The target is the oligopeptide transport ATP-binding protein OppF, from Enterobacteriaceae.

Target sequence: MTIGEIIAEPLRTYHPKMPRQEVRDRVKAMMMKVGLLPNLINRYPHEFSGGQCQRIGIARALILEPKLIICDEPVSALDVSIQAQVRQPAAATAA

Starting minibinder sequence: SPAYRLFADMRFENGLWVARIDMLPAGSMTADFIDIVKEKTYEDAIRETMRRHRVPPEDVVVMDKKGHITPYAQ

All structures and binding outcomes here are computed predictions, not measurements.

## Design 1: Pro71

The binder gets histidine in place of Pro71, which rests against target Tyr14. One would expect this variant to bind more weakly than its parent, the starting design. The pose shifts, and His71 meets target Pro10 and Ala61 instead. Giving up a nonpolar contact with the tyrosine ring is a plausible cost, and the edit is dropped.

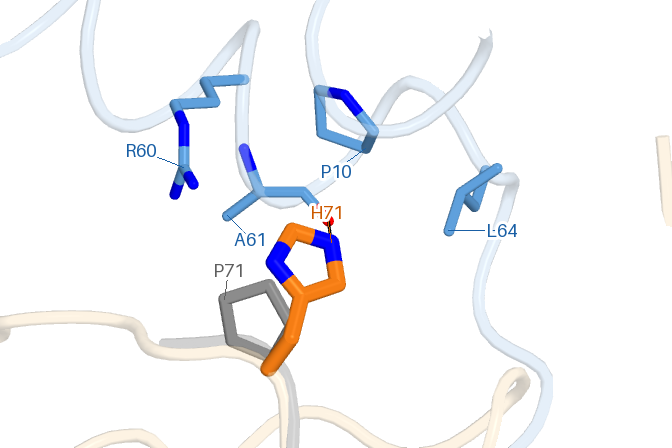
Histidine (orange) in place of binder Pro71 (gray, overlaid on the new pose), with target Pro10, Arg60, Ala61 and Leu64 in blue. Dashes in these pictures mark polar contacts in a single prediction; the text goes by what most predictions agree on, which may be fewer bonds.

## Design 2: Leu6 and Val61

The binder takes methionine in place of Leu6 and phenylalanine in place of Val61. Both pair through their backbones with a target strand, where the leucine touches Leu68 and the valine touches Ile69 and nearby Pro66. Predicted affinity goes down sharply, so neither edit stays. The backbone bonds survive, but Phe61 trades target Ile69 for Leu64. The ring may fit poorly here, though its effect cannot be separated from the methionine's.

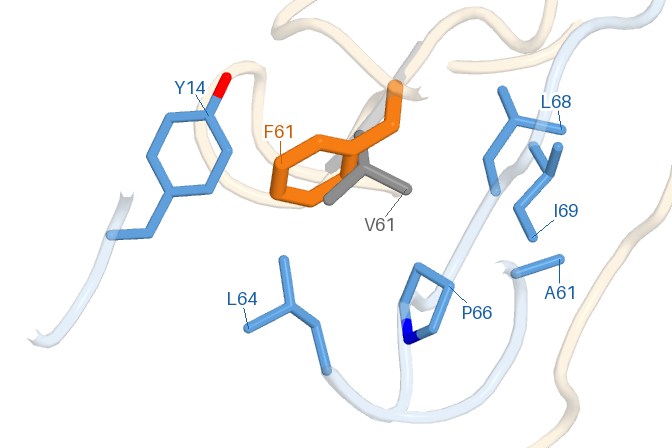
Phenylalanine in place of binder Val61, with target Leu64, Pro66, Leu68 and Ile69.

## Design 3: Met63

The edit is glutamate in place of Met63, a binder strand residue whose backbone bonds to target Ile70 and Asp72. The modelled consequence is weakened binding, and methionine stays. The contacts are unchanged, so any reason is tentative: a carboxylate may be unwelcome near the target's acidic Asp72.

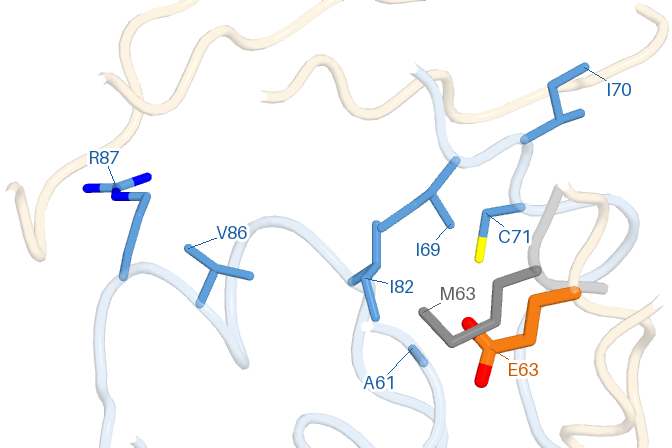
Glutamate in place of binder Met63, with target Ile69, Ile70 and Cys71.

## Design 4: Val60 and Ile69

The binder gets isoleucine in place of Val60, which touches target Leu68 and Ile70, and leucine in place of Ile69, which lies against the target's helical residues Pro10, Arg60 and Ala61. Computed binding is worse than the parent's, and both edits are dropped. Ile60 keeps its partners, but the new leucine settles on target Ile58 and Ala61 in a shifted pose, and binder Gly67 loses its hydrogen bond to target Arg60. Altered branching at position 69 may be responsible, but neither edit is tested alone.

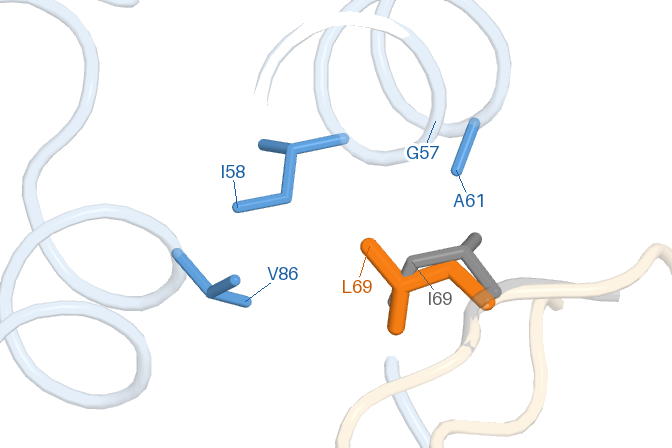
Leucine in place of binder Ile69, with target Gly57, Ile58, Ala61 and Val86.

## Design 5: Asp9 and Met50

This binder has tyrosine in place of Asp9 and tyrosine in place of Met50, residues that only graze target Cys71 and Leu68, respectively. The prediction in short: likely no change, so the parent stands. Tyr9 reaches target Cys71, Asp79 and Ile82, while Tyr50, on the helix, stays marginal. The added contact brings no apparent net benefit.

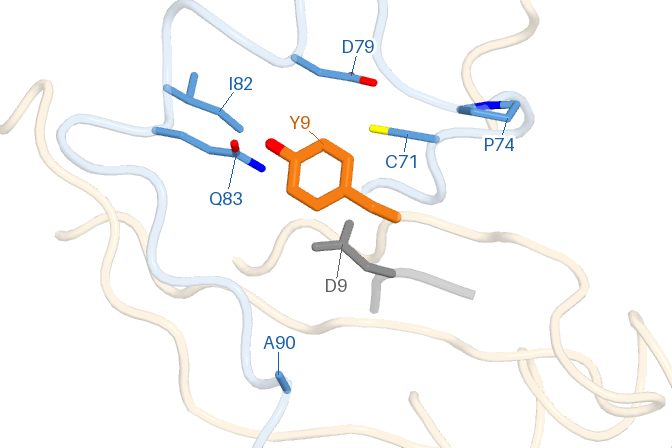
Tyrosine in place of binder Asp9, with target Cys71, Asp79 and Ile82.

## Design 6: Lys65 and Ile69

The binder takes serine in place of Lys65, a loop residue brushing target Glu73, and glutamine in place of Ile69, which contacts target Pro10, Arg60 and Ala61. The pair leaves the predicted hold much looser and is discarded. Ser65 touches target Glu73, but Gln69 keeps only target Ala61, adding a hydrogen bond to its backbone. Binder Gly67 again loses target Arg60. A polar amide probably replaces isoleucine's packing poorly, although the serine may share the blame.

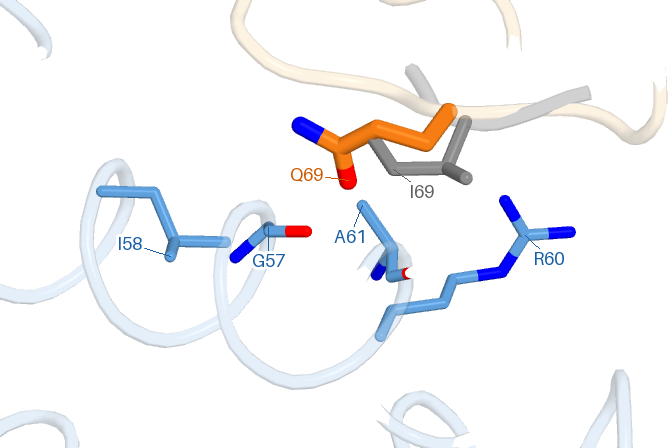
Glutamine in place of binder Ile69, with target Gly57, Ile58, Arg60 and Ala61.

## Design 7: Thr49

The binder helix gets leucine in place of Thr49, which leans on target Leu68. One would expect weaker binding than the parent's, so threonine stays. Leu49 only skims target Leu68 and Ile70, and binder Ala8 stops packing against Ile70. The larger side chain seems to fit this spot less well.

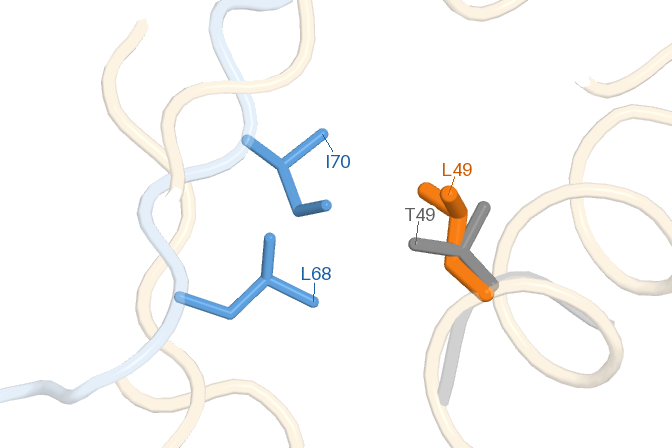
Leucine in place of binder Thr49, with target Leu68 and Ile70.

## Design 8: Met63

The binder gets arginine in place of Met63, whose steady contacts are backbone bonds to target Ile70 and Asp72. Under this edit, predicted affinity goes up, and the design becomes the parent. The pose shifts while Arg63 keeps the same bonds. Given glutamate's result, positive charge may suit the acidic surroundings of target Asp72, though no salt bridge appears.

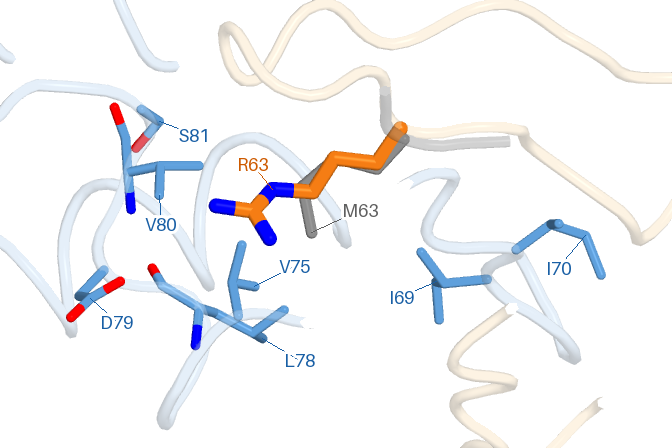
Arginine in place of binder Met63, with target Ile70, Val75, Leu78 and Asp79.

## Design 9: Val61 and Lys65

The binder edits are alanine in place of Val61, now touching target Leu64, Pro66 and Ile69, and phenylalanine in place of Lys65, now against target Glu73. The computed consequence is greatly weakened binding, and neither is kept. Phe65 retains its partner, but Ala61's side chain reaches only target Pro66. The pose shifts, and binder Ile69 loses target Pro10 and Arg60. Alanine may underfill a hydrophobic site, though the phenylalanine could also contribute.

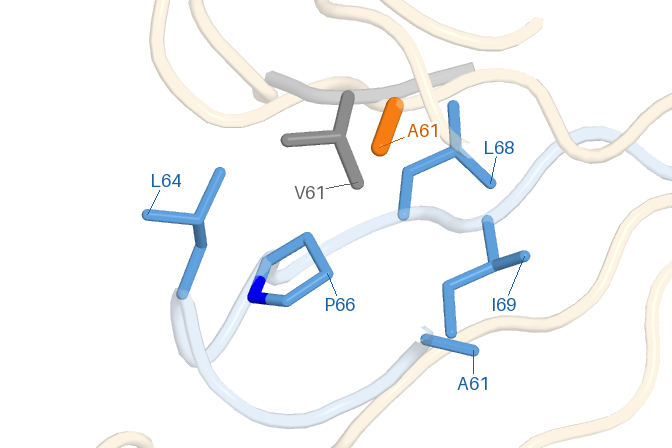
Alanine in place of binder Val61, with target Leu64, Pro66 and Ile69.

## Design 10: Asp32

The edit is phenylalanine in place of Asp32, a binder strand residue with no lasting target contact. Modelled binding is better than the parent's, and the edit is carried forward. Phe32 finds no steady partner either, although binder Met29 gains contact with target Val34. The effect may be indirect, as the contacts do not really explain it.

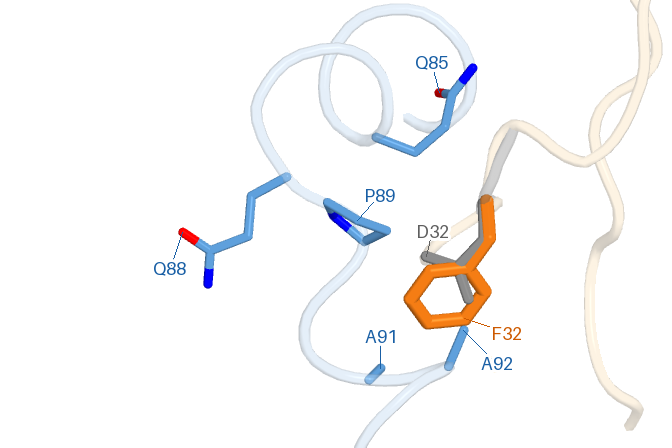
Phenylalanine in place of binder Asp32, with target Gln85, Gln88 and Pro89.

## Design 11: His68

The binder takes arginine in place of His68, which only brushes target Arg60. In brief, predicted binding is likely unchanged, and histidine stays. Arg68 makes the same glancing contact, suggesting that this side chain contributes little.

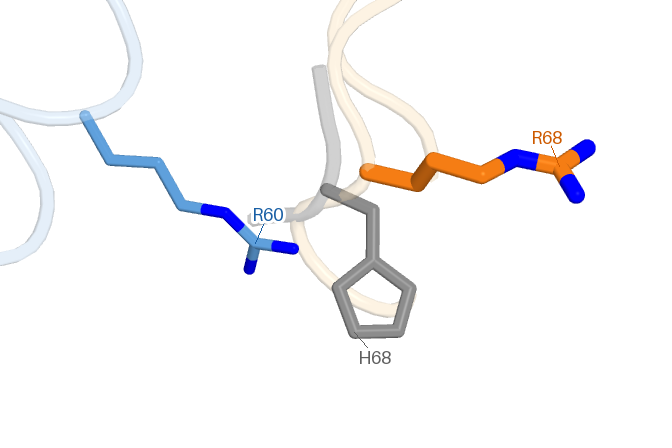
Arginine in place of binder His68, with target Arg60.

## Design 12: Arg20 and Met29

The binder gets lysine in place of Arg20, which has no steady target partner, and tyrosine in place of Met29, a loop residue against target Val34 and Arg55. The edits leave the modelled grip looser and are dropped. Lys20 stays unengaged. Tyr29 hydrogen-bonds to the target backbone from Met32 to Gly35 and touches Lys33 and Val34, but loses Arg55. Flexible methionine may fit this patch better, though the lysine's effect is not isolated.

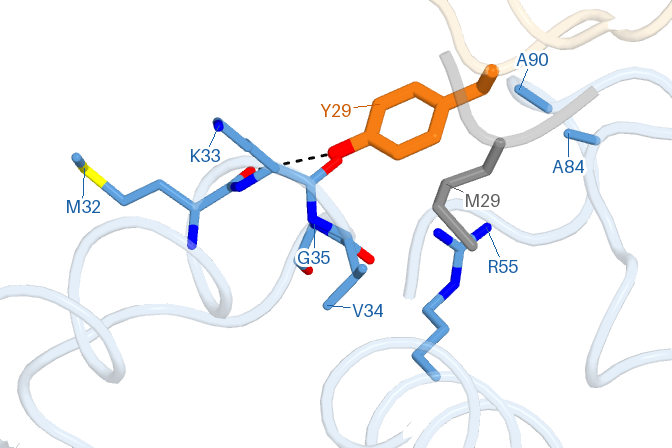
Tyrosine in place of binder Met29, with target Met32, Lys33, Val34, Gly35 and Arg55.

## Design 13: Pro71

The binder has leucine in place of Pro71, the partner of target Tyr14. One would expect it to bind about as tightly as the parent, which is retained. Leu71 still lies against the tyrosine and hydrogen-bonds to it through its own backbone. Keeping that contact may be why leucine is tolerated where histidine is not.

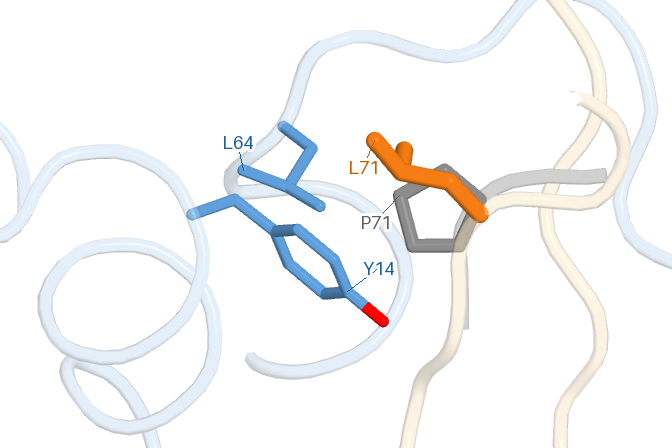
Leucine in place of binder Pro71, with target Tyr14 and Leu64.

## Design 14: Arg5 and Asp22

The binder takes histidine in place of Arg5 and serine in place of Asp22. The arginine touches target Leu62 and Glu65, bonds to the backbone of Pro66 and lies near Lys33; the aspartate has no regular target contact. Computed affinity goes up, making this the parent. His5 keeps target Leu62 and Pro66, binder Pro2 picks up target Glu65, and Ser22 stays unengaged. Relief of repulsion from the positive target Lys33 is plausible, but neither edit can be credited alone.

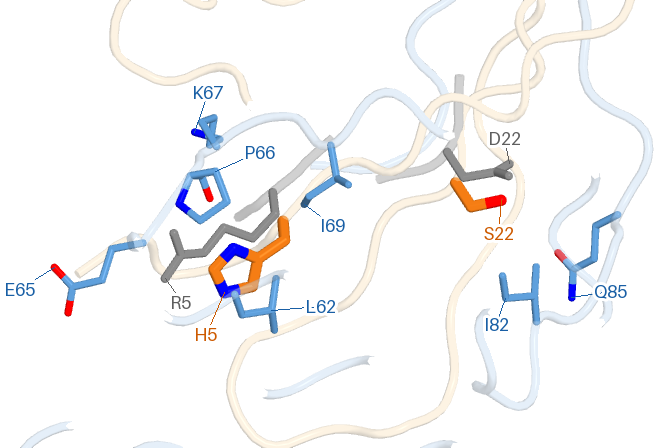
Histidine in place of binder Arg5 and serine in place of Asp22, with target Leu62, Glu65 and Pro66.

## Design 15: Val62

The edit is threonine in place of Val62, a binder strand residue against target Ile70. The predicted consequence is preserved binding, and the parent stands. Thr62 keeps the contact, probably because it shares valine's branched shape.

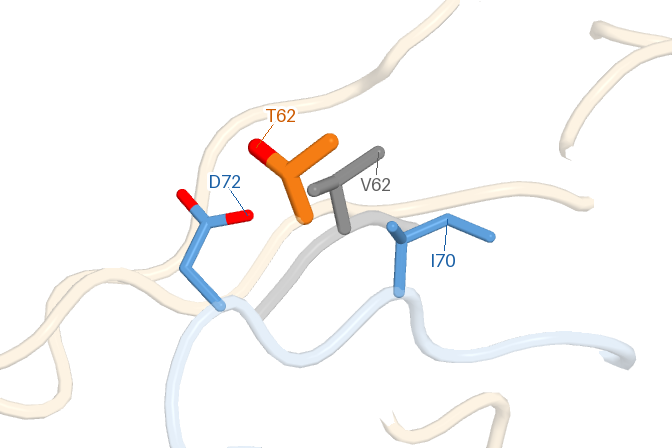
Threonine in place of binder Val62, with target Ile70 and Asp72.

## Design 16: Arg63

The binder gets leucine in place of Arg63, which now touches target Leu78 as well as pairing with Ile70 and Asp72. Expected binding is worse than the parent's, so arginine stays. Leu63 keeps the backbone bonds but loses target Leu78. It may lack arginine's reach, its charge or both.

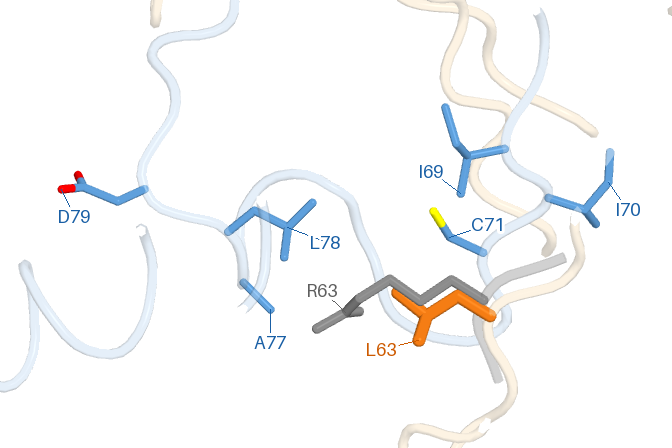
Leucine in place of binder Arg63, with target Ile70, Leu78 and Asp79.

## Design 17: Val61 and Arg63

The binder takes methionine in place of Val61, whose side chain meets target Pro66 and Ile69, and tryptophan in place of Arg63, whose side chain meets target Leu78. The pair leaves the predicted hold about as it was and is not adopted. Met61 trades target Ile69 for Leu64, while Trp63 leaves Leu78 for target Gly57, Ile58, Ala61, Ile69, Cys71 and Val75. Broad aromatic packing may offset what is lost, though the separate effects are unknown.

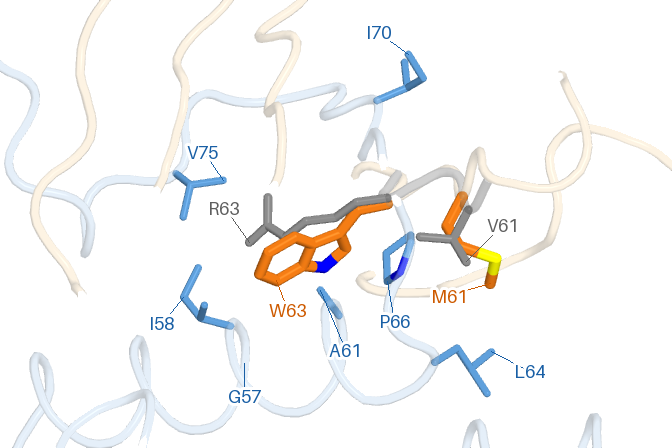
Tryptophan in place of binder Arg63 and methionine in place of Val61, with target Ile58, Ala61, Leu64, Pro66 and Val75.

## The best design

Design 14 is the best overall, with far better predicted binding than the start and a confidently modelled interface. It carries histidine in place of Arg5, serine in place of Asp22, phenylalanine in place of Asp32 and arginine in place of Met63.

Final sequence: SPAYHLFADMRFENGLWVARISMLPAGSMTAFFIDIVKEKTYEDAIRETMRRHRVPPEDVVVRDKKGHITPYAQ

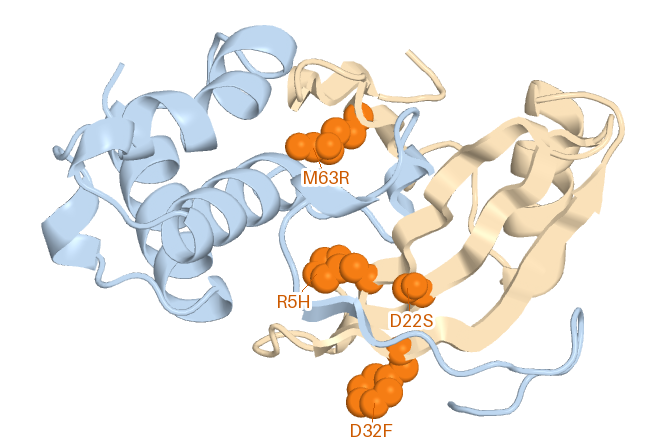
The whole final complex, with the target pale blue, the binder pale orange and side chains that differ from the start as orange spheres.

## What the target wants

The predictions favor a binder that flanks target Lys67 to Asp72 with backbone hydrogen bonds, from binder positions 6, 8 and 10 on one side and 59, 61 and 63 on the other. Binder Leu6, Ile46, Thr49, Val60 and Val62 cover the hydrophobic target Leu68 and Ile70, with threonine tolerated at 62. Binder Ala31 and Phe33 add backbone pairing with target Ser81 and Gln83.

At binder position 63 the predictions favor long, positive arginine over methionine, leucine or glutamate; tryptophan is comparable when paired with methionine at 61. Position 71 suits proline or leucine against target Tyr14, and phenylalanine outperforms aspartate at 32 for unclear reasons. Paired edits point, less certainly, to valine at 61, isoleucine at 69, methionine at 29, and histidine at 5 together with serine at 22.

The binder substitutions to avoid on these predictions are glutamate or leucine at 63, leucine at 49 and histidine at 71, and probably alanine or phenylalanine at 61, leucine or glutamine at 69 and tyrosine at 29.